Variants of an antibody Fv against a Lysinibacillus YozE SAM-like protein

The starting design was an antibody Fv that sat across a mostly helical face of a YozE SAM-like domain-containing protein from Lysinibacillus. Every structure and binding effect described here was computed, not measured.

Target: MTVNHASVLTKEYFISYLTLIMKSREYTLPQAESFALDFFFKGDNERYGLSTWFQFEKATKEIKEKLFENEVC

Starting design: VH: QVQLVESGGGVVQPGRSLRLSCAASGFTFKNNAMHWVRQAPGKGLEWVAVITQLSVETYSVDSVKGRFTISRDNSKNTLFLQMNSLRAEDTAVYYCAKARTPSSIFYGMDVWGQGTTVTVSS VL: QSVLTQPPSVSAAPGQKVTISCSGSSSNIGYHFVSWYQQLPGTAPKLLIYDNNKRPSGIPDRFSGSKSGTSTTLGITGLQTGDEADYYCGTEDIRTNSMVFGGGTKLTVL

Co-folded model of the target and the binder:
């Protein structure tokens, strides 16, 4: 999962990454976030810089908002 | 050693303001979301507010929205809670707490301060 | 009324086992990881269990956590008088974007 971090680690990248994990592993969003911290970030949210972490946070926020809209009965 | 120390509590009349501070040491303050949690006398814990490490987002309990503002100064390792329009029901011990994981908001709070007491009475 | 429901009190003799329940909903316990906190008399809360069933360093293995559906349980074996405290479950509620706690359970030993 190593790529040129300056060019591809966007909010959209992380939405795709997290959504794939959630679907393929049947994870909730918090489980997918924990997986990403452990395996993508290797326990270090600054591993690829704070701007990358900000993109990740934007991605989780957007997914969370979507889940709330879909899960409210 | 990781340490959080609250200050700024006191006795005030309803409608007045107080500003709480939380001094942090022993960890990389800027990398952690920070919380305020309060406990009214003889009651349980009530979460009040959280702020992310970049101060981009804050969340707070409905009963304090519009009245309380959480903020931080990462250069001084200090968390703040500005409490305006105080009411009797805001009377509590106020704890600051550190999020357990870097930049994660709701995965638990692993370090708590000793608390500072706010009393709102006539 | 707390969003998460805990019994107000439990008790047992030293050396015995207790469990403390915490009930919620799909928007909180069913959504996010659960943590448990111990509050000894006159002190600040301390993290006891995180991520449903994990112990921070320094917490003995006689403390355990579990989660099933929208409920979570704290287990304490080998009770000691020093375990007398209030215990709180906590997690996120996605509907309010907030941390929510149970009302607390007072554990009395003997």
């Amino acid at each position: 999962m190593t790529v040129n971090h300056a060019s591809v680690l966007t909010k959209e990248y992380f939405i795709s990454y997290l959504t794939l994990i959630m679907k393929s592993r049947e994870y909730t969003l918090p489980q997918a976030e924990s997986f990403a911290l452990d395996f993508f970030f290797k326990g270090d949210n600054e591993r690829y810089g704070l701007s990358t972490w900000f993109q990740f946070e934007k991605a989780t926020k957007e997914i969370k908002e979507k889940l709330f809209e879909n899960e409210v009965c | 050693q990781v340490q959080l120390v609250e200050s700024g509590g006191g006795v005030v009349q309803p409608g007045r303001s107080l500003r709480l501070s939380c001094a942090a040491s022993g960890f990389t303050f800027k990398n952690n979301a920070m919380h305020w949690v309060r406990q009214a006398p003889g009651k349980g814990l009530e979460w009040v507010a959280v702020i992310t490490q970049l101060s981009v987002e804050t969340y707070s309990v409905d009963s304090v929205k519009g009245r309380f503002t959480i903020s931080r100064d990462n250069s001084k390792n200090t968390l703040f809670l500005q409490m305006n329009s105080l009411r009797a029901e805001d009377t509590a011990v106020y704890y600051c707490a550190k999020a357990r994981t870097p930049s994660s908001i709701f995965y638990g709070m692993d370090v708590w301060g000793q608390g500072t007491t706010v009393t709102v009475s006539s | 009324q707390s969003v998460l429901t805990q019994p107000p009190s439990v008790s047992a003799a030293p050396g015995q086992k207790v469990t403390i329940s915490c009930s919620g909903s799909s928007s909180n316990i069913g959504y996010h990881f659960v943590s448990w906190y111990q509050q000894l008399p006159g002190t600040a809360p301390k993290l006891l269990i995180y991520d449903n069933n994990k112990r921070p360093s320094g917490i003995p293995d006689r403390f355990s956590g579990s989660k099933s559906g929208t409920s979570t349980t704290l287990g304490i074996t080998g009770l000691q008088t020093g375990d007398e405290a209030d215990y709180y479950c906590g997690t996120e509620d996605i509907r309010t974007n907030s941390m929510v706690f149970g009302g607390g359970t007072k554990l009395t030993v003997l």

With each chain numbered sequentially, heavy Leu54 and Val56 in CDR-H2 rested on target Phe54, and heavy Glu57 formed a salt bridge with target Lys61. In CDR-H3, heavy Ser103 lay against target Trp53, while heavy Tyr107 joined light Tyr31, His32 and Phe33 around target Pro30. Light Glu92, Ile94 and Asn97 in CDR-L3 gathered at target Lys64. Each trial modified the incumbent, the best design so far, and was compared with it.

The first trial combined heavy Q53K and E57L, and scored below the start. Heavy Gln53 had only grazed the target, whereas heavy Glu57 had paired with target Lys61. Removing that charge may have hurt, but the variant could not be placed reliably, and the mutations were not separated.

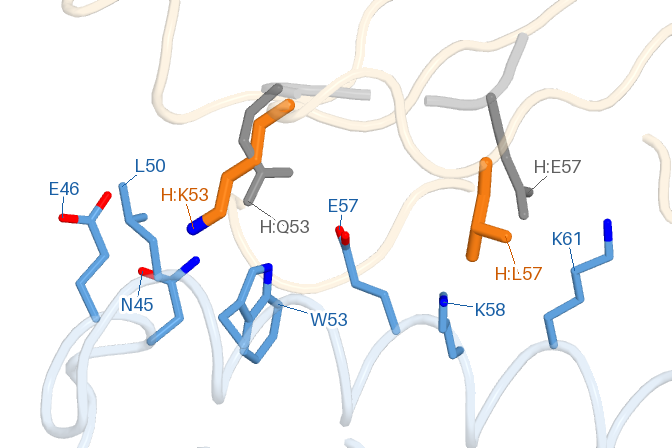
Heavy Q53K and E57L near target Trp53, Glu57 and Lys61, with old side chains gray, new ones orange and target residues blue. Each close-up shows one of several predicted models, with close polar atoms joined by dashes; the text goes by what most predictions agree on, which may be fewer bonds.

With heavy P102K and light E92Y, computed binding went down. The proline had brushed target Asn45 and Trp53, and the glutamate had made a salt bridge to target Lys64 that tyrosine cannot form. No dependable structure emerged to show which change mattered.

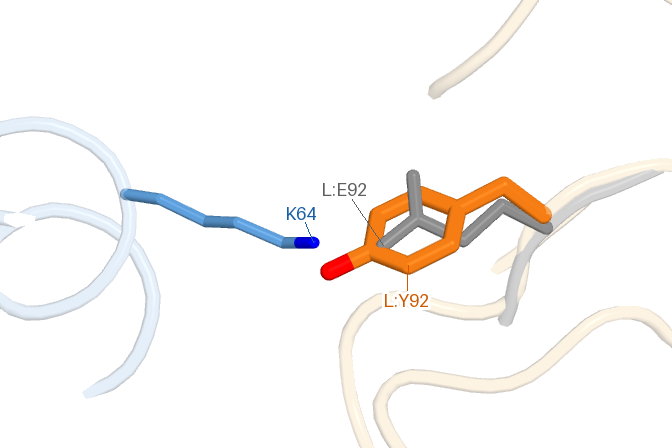
Light E92Y beside target Lys64, with the variant laid onto the earlier pose.

Heavy I105T with light M99G scored far above the start and became the incumbent. The isoleucine had made no lasting contact, but threonine rested on target Pro30 and hydrogen-bonded to Glu33, a natural partner for a hydroxyl. Light position 99 had no steady contact in either form, though an indirect effect remained possible. Elsewhere, heavy Thr52 gained a hydrogen bond to target Glu57, and heavy Gln53 to target Asn45 and Glu46, while some contacts were lost, including the salt bridge to target Lys61.

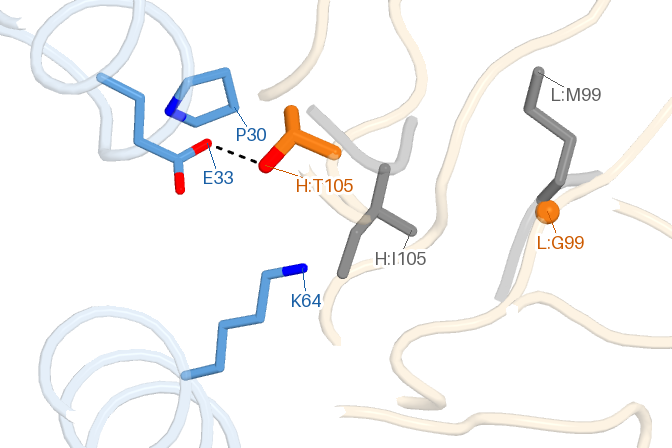
Heavy I105T and light M99G with target Pro30, Glu33 and Lys64, the old binder laid onto the new pose.

Heavy S104E was predicted to destabilize the complex severely. The serine had hydrogen-bonded to target Lys64. Glutamate might seem a good match for lysine, yet the variant found no convincing fit, perhaps because the longer side chain lacked room.

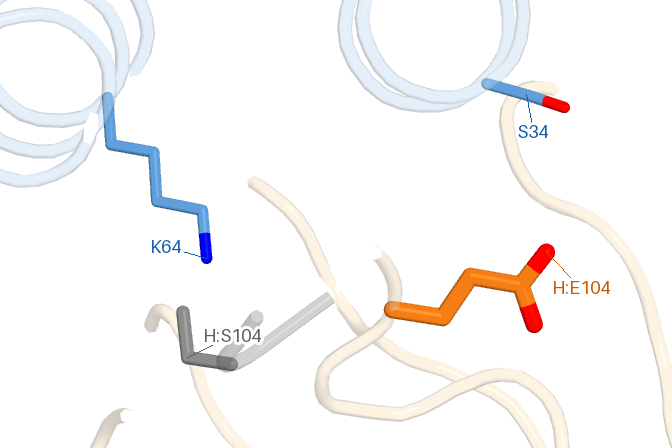
Heavy S104E near target Ser34 and Lys64, overlaid on the earlier pose.

Heavy S103D with light E92D was expected to be a much weaker binder, and its position on the target was uncertain. The serine had hydrogen-bonded to target Glu33, which aspartate could repel. Shortening light Glu92 could also have strained its salt bridge to target Lys64.

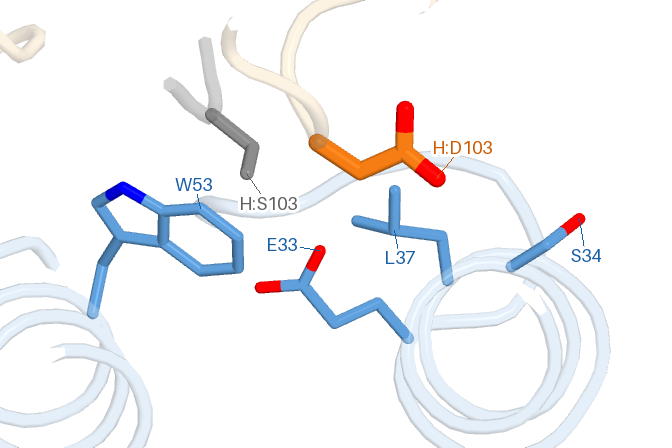
Heavy S103D near target Glu33, Leu37 and Trp53, overlaid on the earlier pose.

Light H32Y left computed binding about level and was not kept. Either ring lay against target Pro30, suggesting that both could do the job. Heavy Glu57 lost a salt bridge, by then with target Lys64, at no evident net cost.

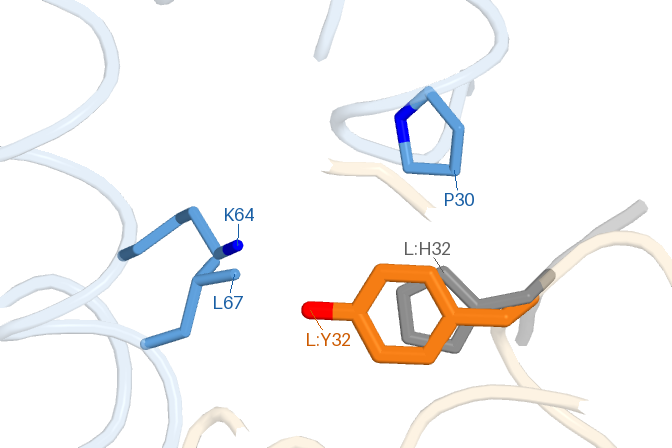
Light H32Y beside target Pro30, Lys64 and Leu67.

Heavy T105L scored below the incumbent. Leucine touched target Pro30, Glu33 and Lys64 but could not supply threonine's hydrogen bond to Glu33, and CDR-H2 lost hydrogen bonds to target Glu46 and Glu57. Together with the earlier isoleucine, this suggested that a small polar residue suited the spot better than a hydrocarbon.

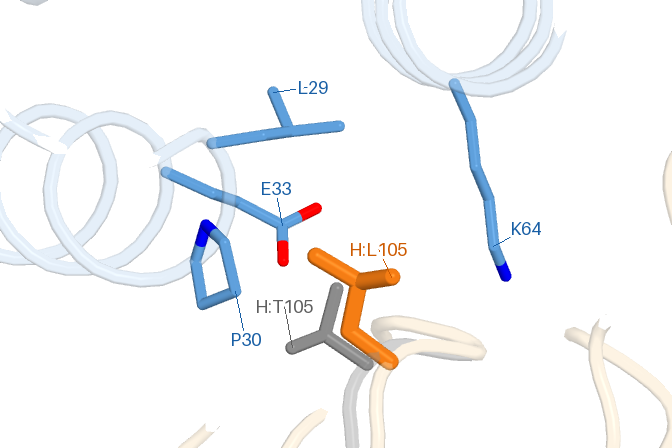
Heavy T105L among target Pro30, Glu33 and Lys64.

Computed binding fell steeply with heavy S104D and Y107R. Where serine had bonded to target Lys64, aspartate put a negative charge near target Glu33. Arginine gave up tyrosine's hydrogen bonds to target Glu33 and the Pro30 backbone, and only skimmed Ser34. Repulsion was a plausible cause, although neither mutation was tested alone.

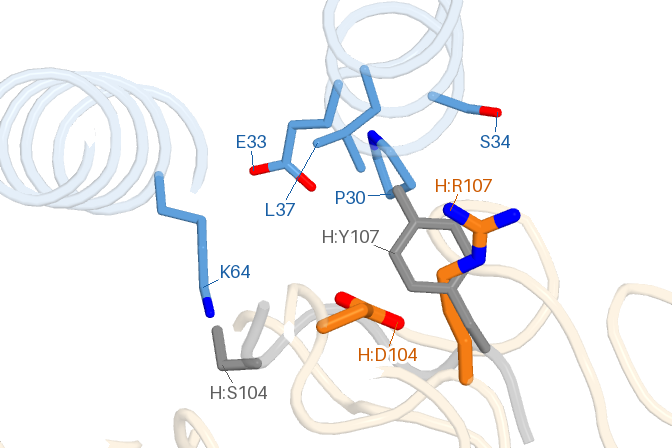
Heavy S104D and Y107R near target Pro30, Glu33, Ser34 and Lys64.

Heavy S104T made the Fv far less likely to bind, by the model. Threonine retained a hydroxyl like the one that had reached target Lys64, yet no reliable complex resulted. If one added methyl group was too much, size or shape probably mattered here as well as charge.

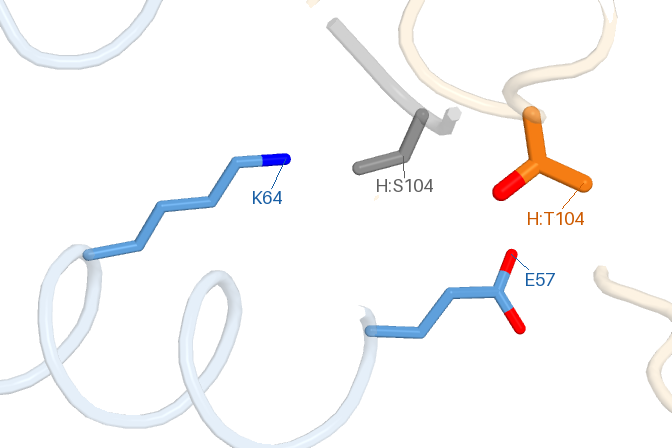
Heavy S104T near target Glu57 and Lys64.

The pairing of heavy V56G and Y107I scored far below the incumbent, with no settled binding mode. Valine had lain across target Phe54, Glu57 and Lys58, a surface that glycine has no side chain to cover. Isoleucine could not reproduce tyrosine's hydrogen bonds either, so the blame could not be assigned.

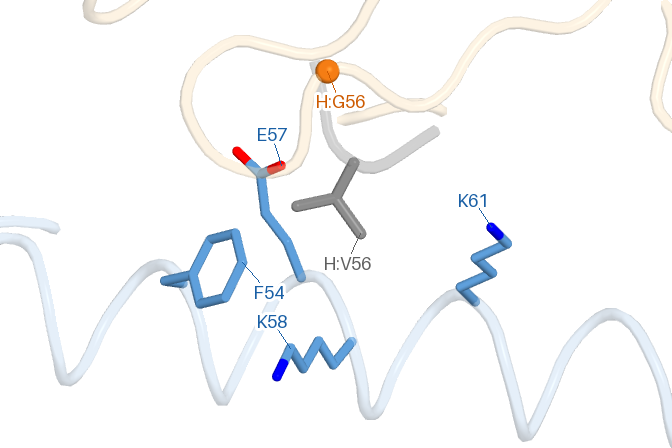
Heavy V56G near target Phe54, Glu57 and Lys58, overlaid on the earlier pose.

Heavy K30R and E57T together were predicted to stabilize the complex, and both were carried forward. Arginine only brushed target Glu46, where lysine had formed a salt bridge. Threonine gave up the bridge to target Lys64, stayed against Lys61 and added hydrogen bonds to the target's own Glu57. Heavy Tyr59 also gained a hydrogen bond to target Glu65, and heavy Gln53 settled on target Trp53. Replacing an acid near another acid may have helped, though the credit belonged to the pair.

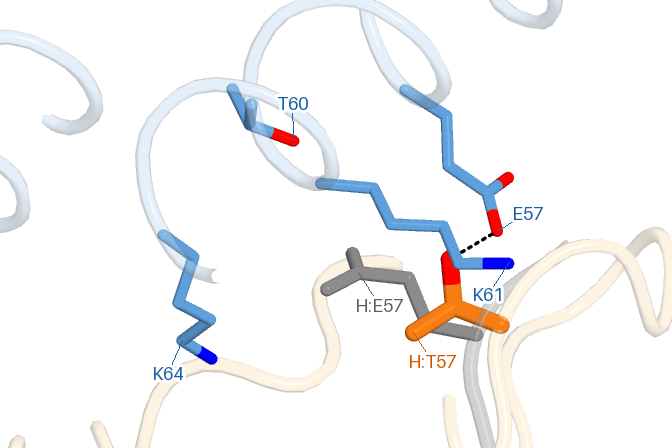
Heavy E57T beside target Glu57, Lys61 and Lys64.

Heavy L54Y with light N97Q lowered computed binding. Tyrosine kept leucine's contact with target Phe54, reached Leu50 and hydrogen-bonded to Glu46, while glutamine met target Phe68 in place of Lys64. The newly gained contacts of heavy Gln53 and Tyr59 disappeared, which may have outweighed those additions.

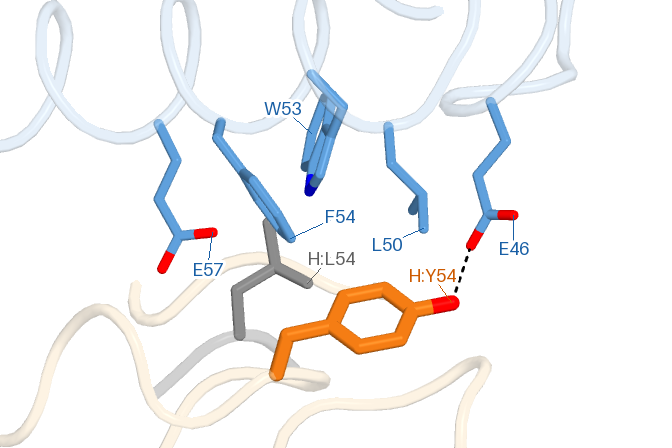
Heavy L54Y among target Glu46, Leu50 and Phe54.

Light Y31H was expected to be a far weaker binder. Histidine kept the contacts with target Thr28 and Pro30, but lost tyrosine's packing against Leu29 and Leu67 and its hydrogen bond to the Leu29 backbone. The longer, hydroxyl-tipped side chain apparently spanned a patch that histidine could not.

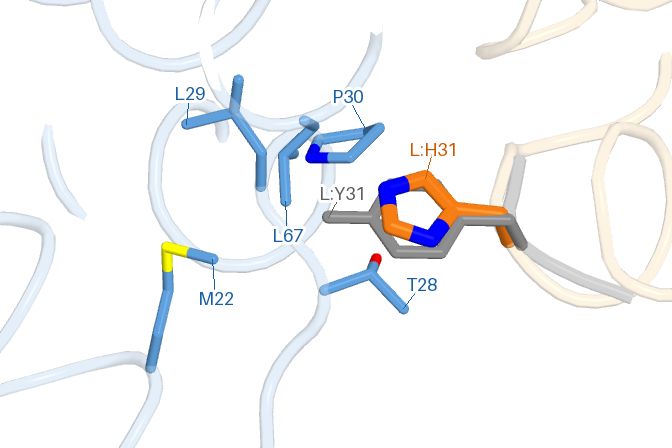
Light Y31H with target Thr28, Leu29, Pro30 and Leu67.

Heavy V56K sent computed binding sharply down. Lysine still touched target Phe54 but no longer Glu57, and heavy Tyr59 let go of target Lys64 and Glu65. Compact valine probably fitted this helix better than a long, positive side chain near target Lys58.

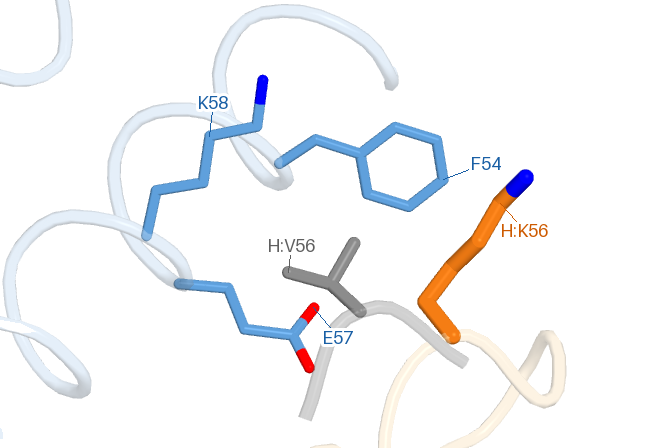
Heavy V56K against target Phe54, Glu57 and Lys58.

Heavy L54Q with light H32Y scored about even with the incumbent, which stayed. Glutamine preserved the contact with target Phe54 and added packing and a backbone hydrogen bond at Glu57, while tyrosine again covered target Pro30. Losses at heavy Tyr59 and light Asn97 may have offset the gains.

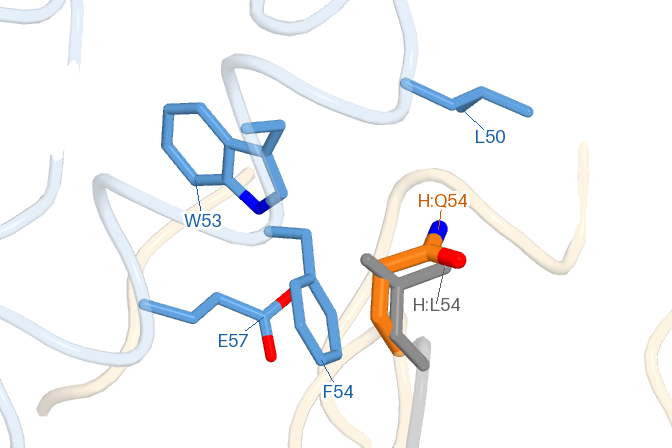
Heavy L54Q near target Trp53, Phe54 and Glu57.

Heavy S103T made little difference to predicted stability and was set aside. Threonine kept the hydrogen bond to target Glu33 and added packing there and on Trp53, while heavy Gln53 and Leu54 lost aromatic contacts. Unlike its neighbor at 104, this position tolerated the extra methyl.

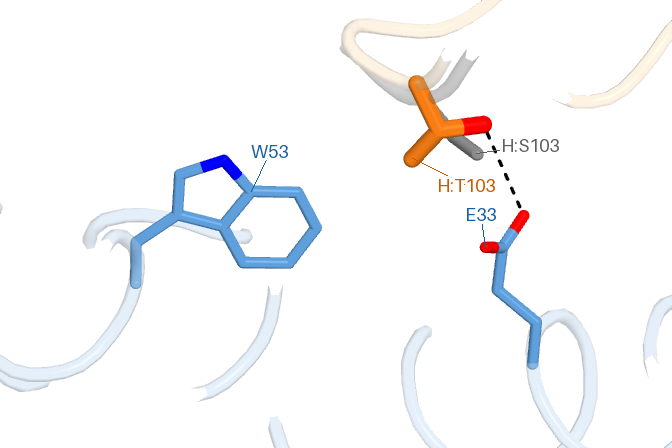
Heavy S103T beside target Glu33 and Trp53.

With heavy Y107G, computed binding went up, and the variant became the incumbent. Tyrosine had packed against and hydrogen-bonded to target Pro30 and Glu33. Glycine made no persistent contact, and light His32 left target Pro30 too, so the contacts did not explain the gain. The result did suggest that losing this tyrosine was not in itself what had hurt the earlier pairs.

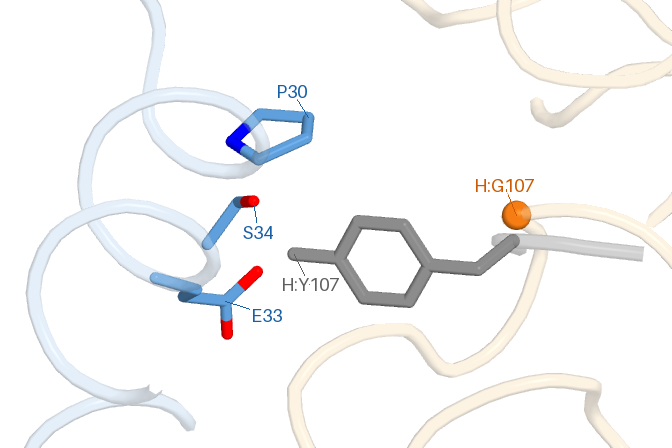
Heavy Y107G near target Pro30, Glu33 and Ser34.

Heavy Q53H was predicted to destabilize the complex greatly. Histidine stayed on target Trp53 and even added a hydrogen bond to it. However, heavy Leu54 came away from target Leu50 and Trp53, and heavy Arg30 lost its packing on target Glu46, so the rigid ring may have disturbed its neighbors.

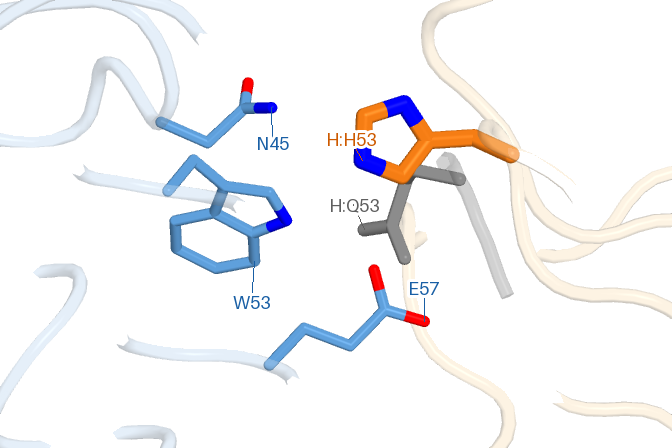
Heavy Q53H near target Asn45, Trp53 and Glu57.

The best design overall carried heavy K30R, E57T, I105T and Y107G with light M99G. It scored far above the start, and its interface was predicted with confidence.

Final design: VH: QVQLVESGGGVVQPGRSLRLSCAASGFTFRNNAMHWVRQAPGKGLEWVAVITQLSVTTYSVDSVKGRFTISRDNSKNTLFLQMNSLRAEDTAVYYCAKARTPSSTFGGMDVWGQGTTVTVSS VL: QSVLTQPPSVSAAPGQKVTISCSGSSSNIGYHFVSWYQQLPGTAPKLLIYDNNKRPSGIPDRFSGSKSGTSTTLGITGLQTGDEADYYCGTEDIRTNSGVFGGGTKLTVL

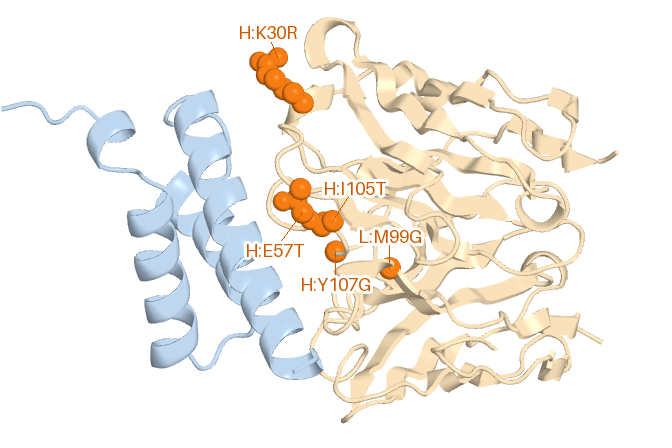
The final complex, with the target pale blue, the binder pale orange and side chains that differ from the start as orange spheres.

So what did this target want from a binder? Along the target helix from Leu50 to Lys61, the predictions favored heavy Gln53, leucine or possibly glutamine at heavy 54, compact Val56 and neutral Thr57, the last tested together with heavy Arg30, which ended up paired with target Glu46. Around target Pro30 they favored the full reach of light Tyr31, with either histidine or tyrosine at light 32. Light Glu92 held the salt bridge to target Lys64, and both pairs that replaced it scored lower.

In CDR-H3, the predictions favored small, uncharged side chains: serine or threonine at heavy 103, serine at 104, threonine at 105 and glycine at 107, although the last three showed no steady contact in the final complex. They argued against acids near target Glu33, enlarging heavy Ser104, lysine at heavy 56, and histidine at heavy 53 or light 31. An added contact was no guarantee of better predicted binding when others were lost along with it.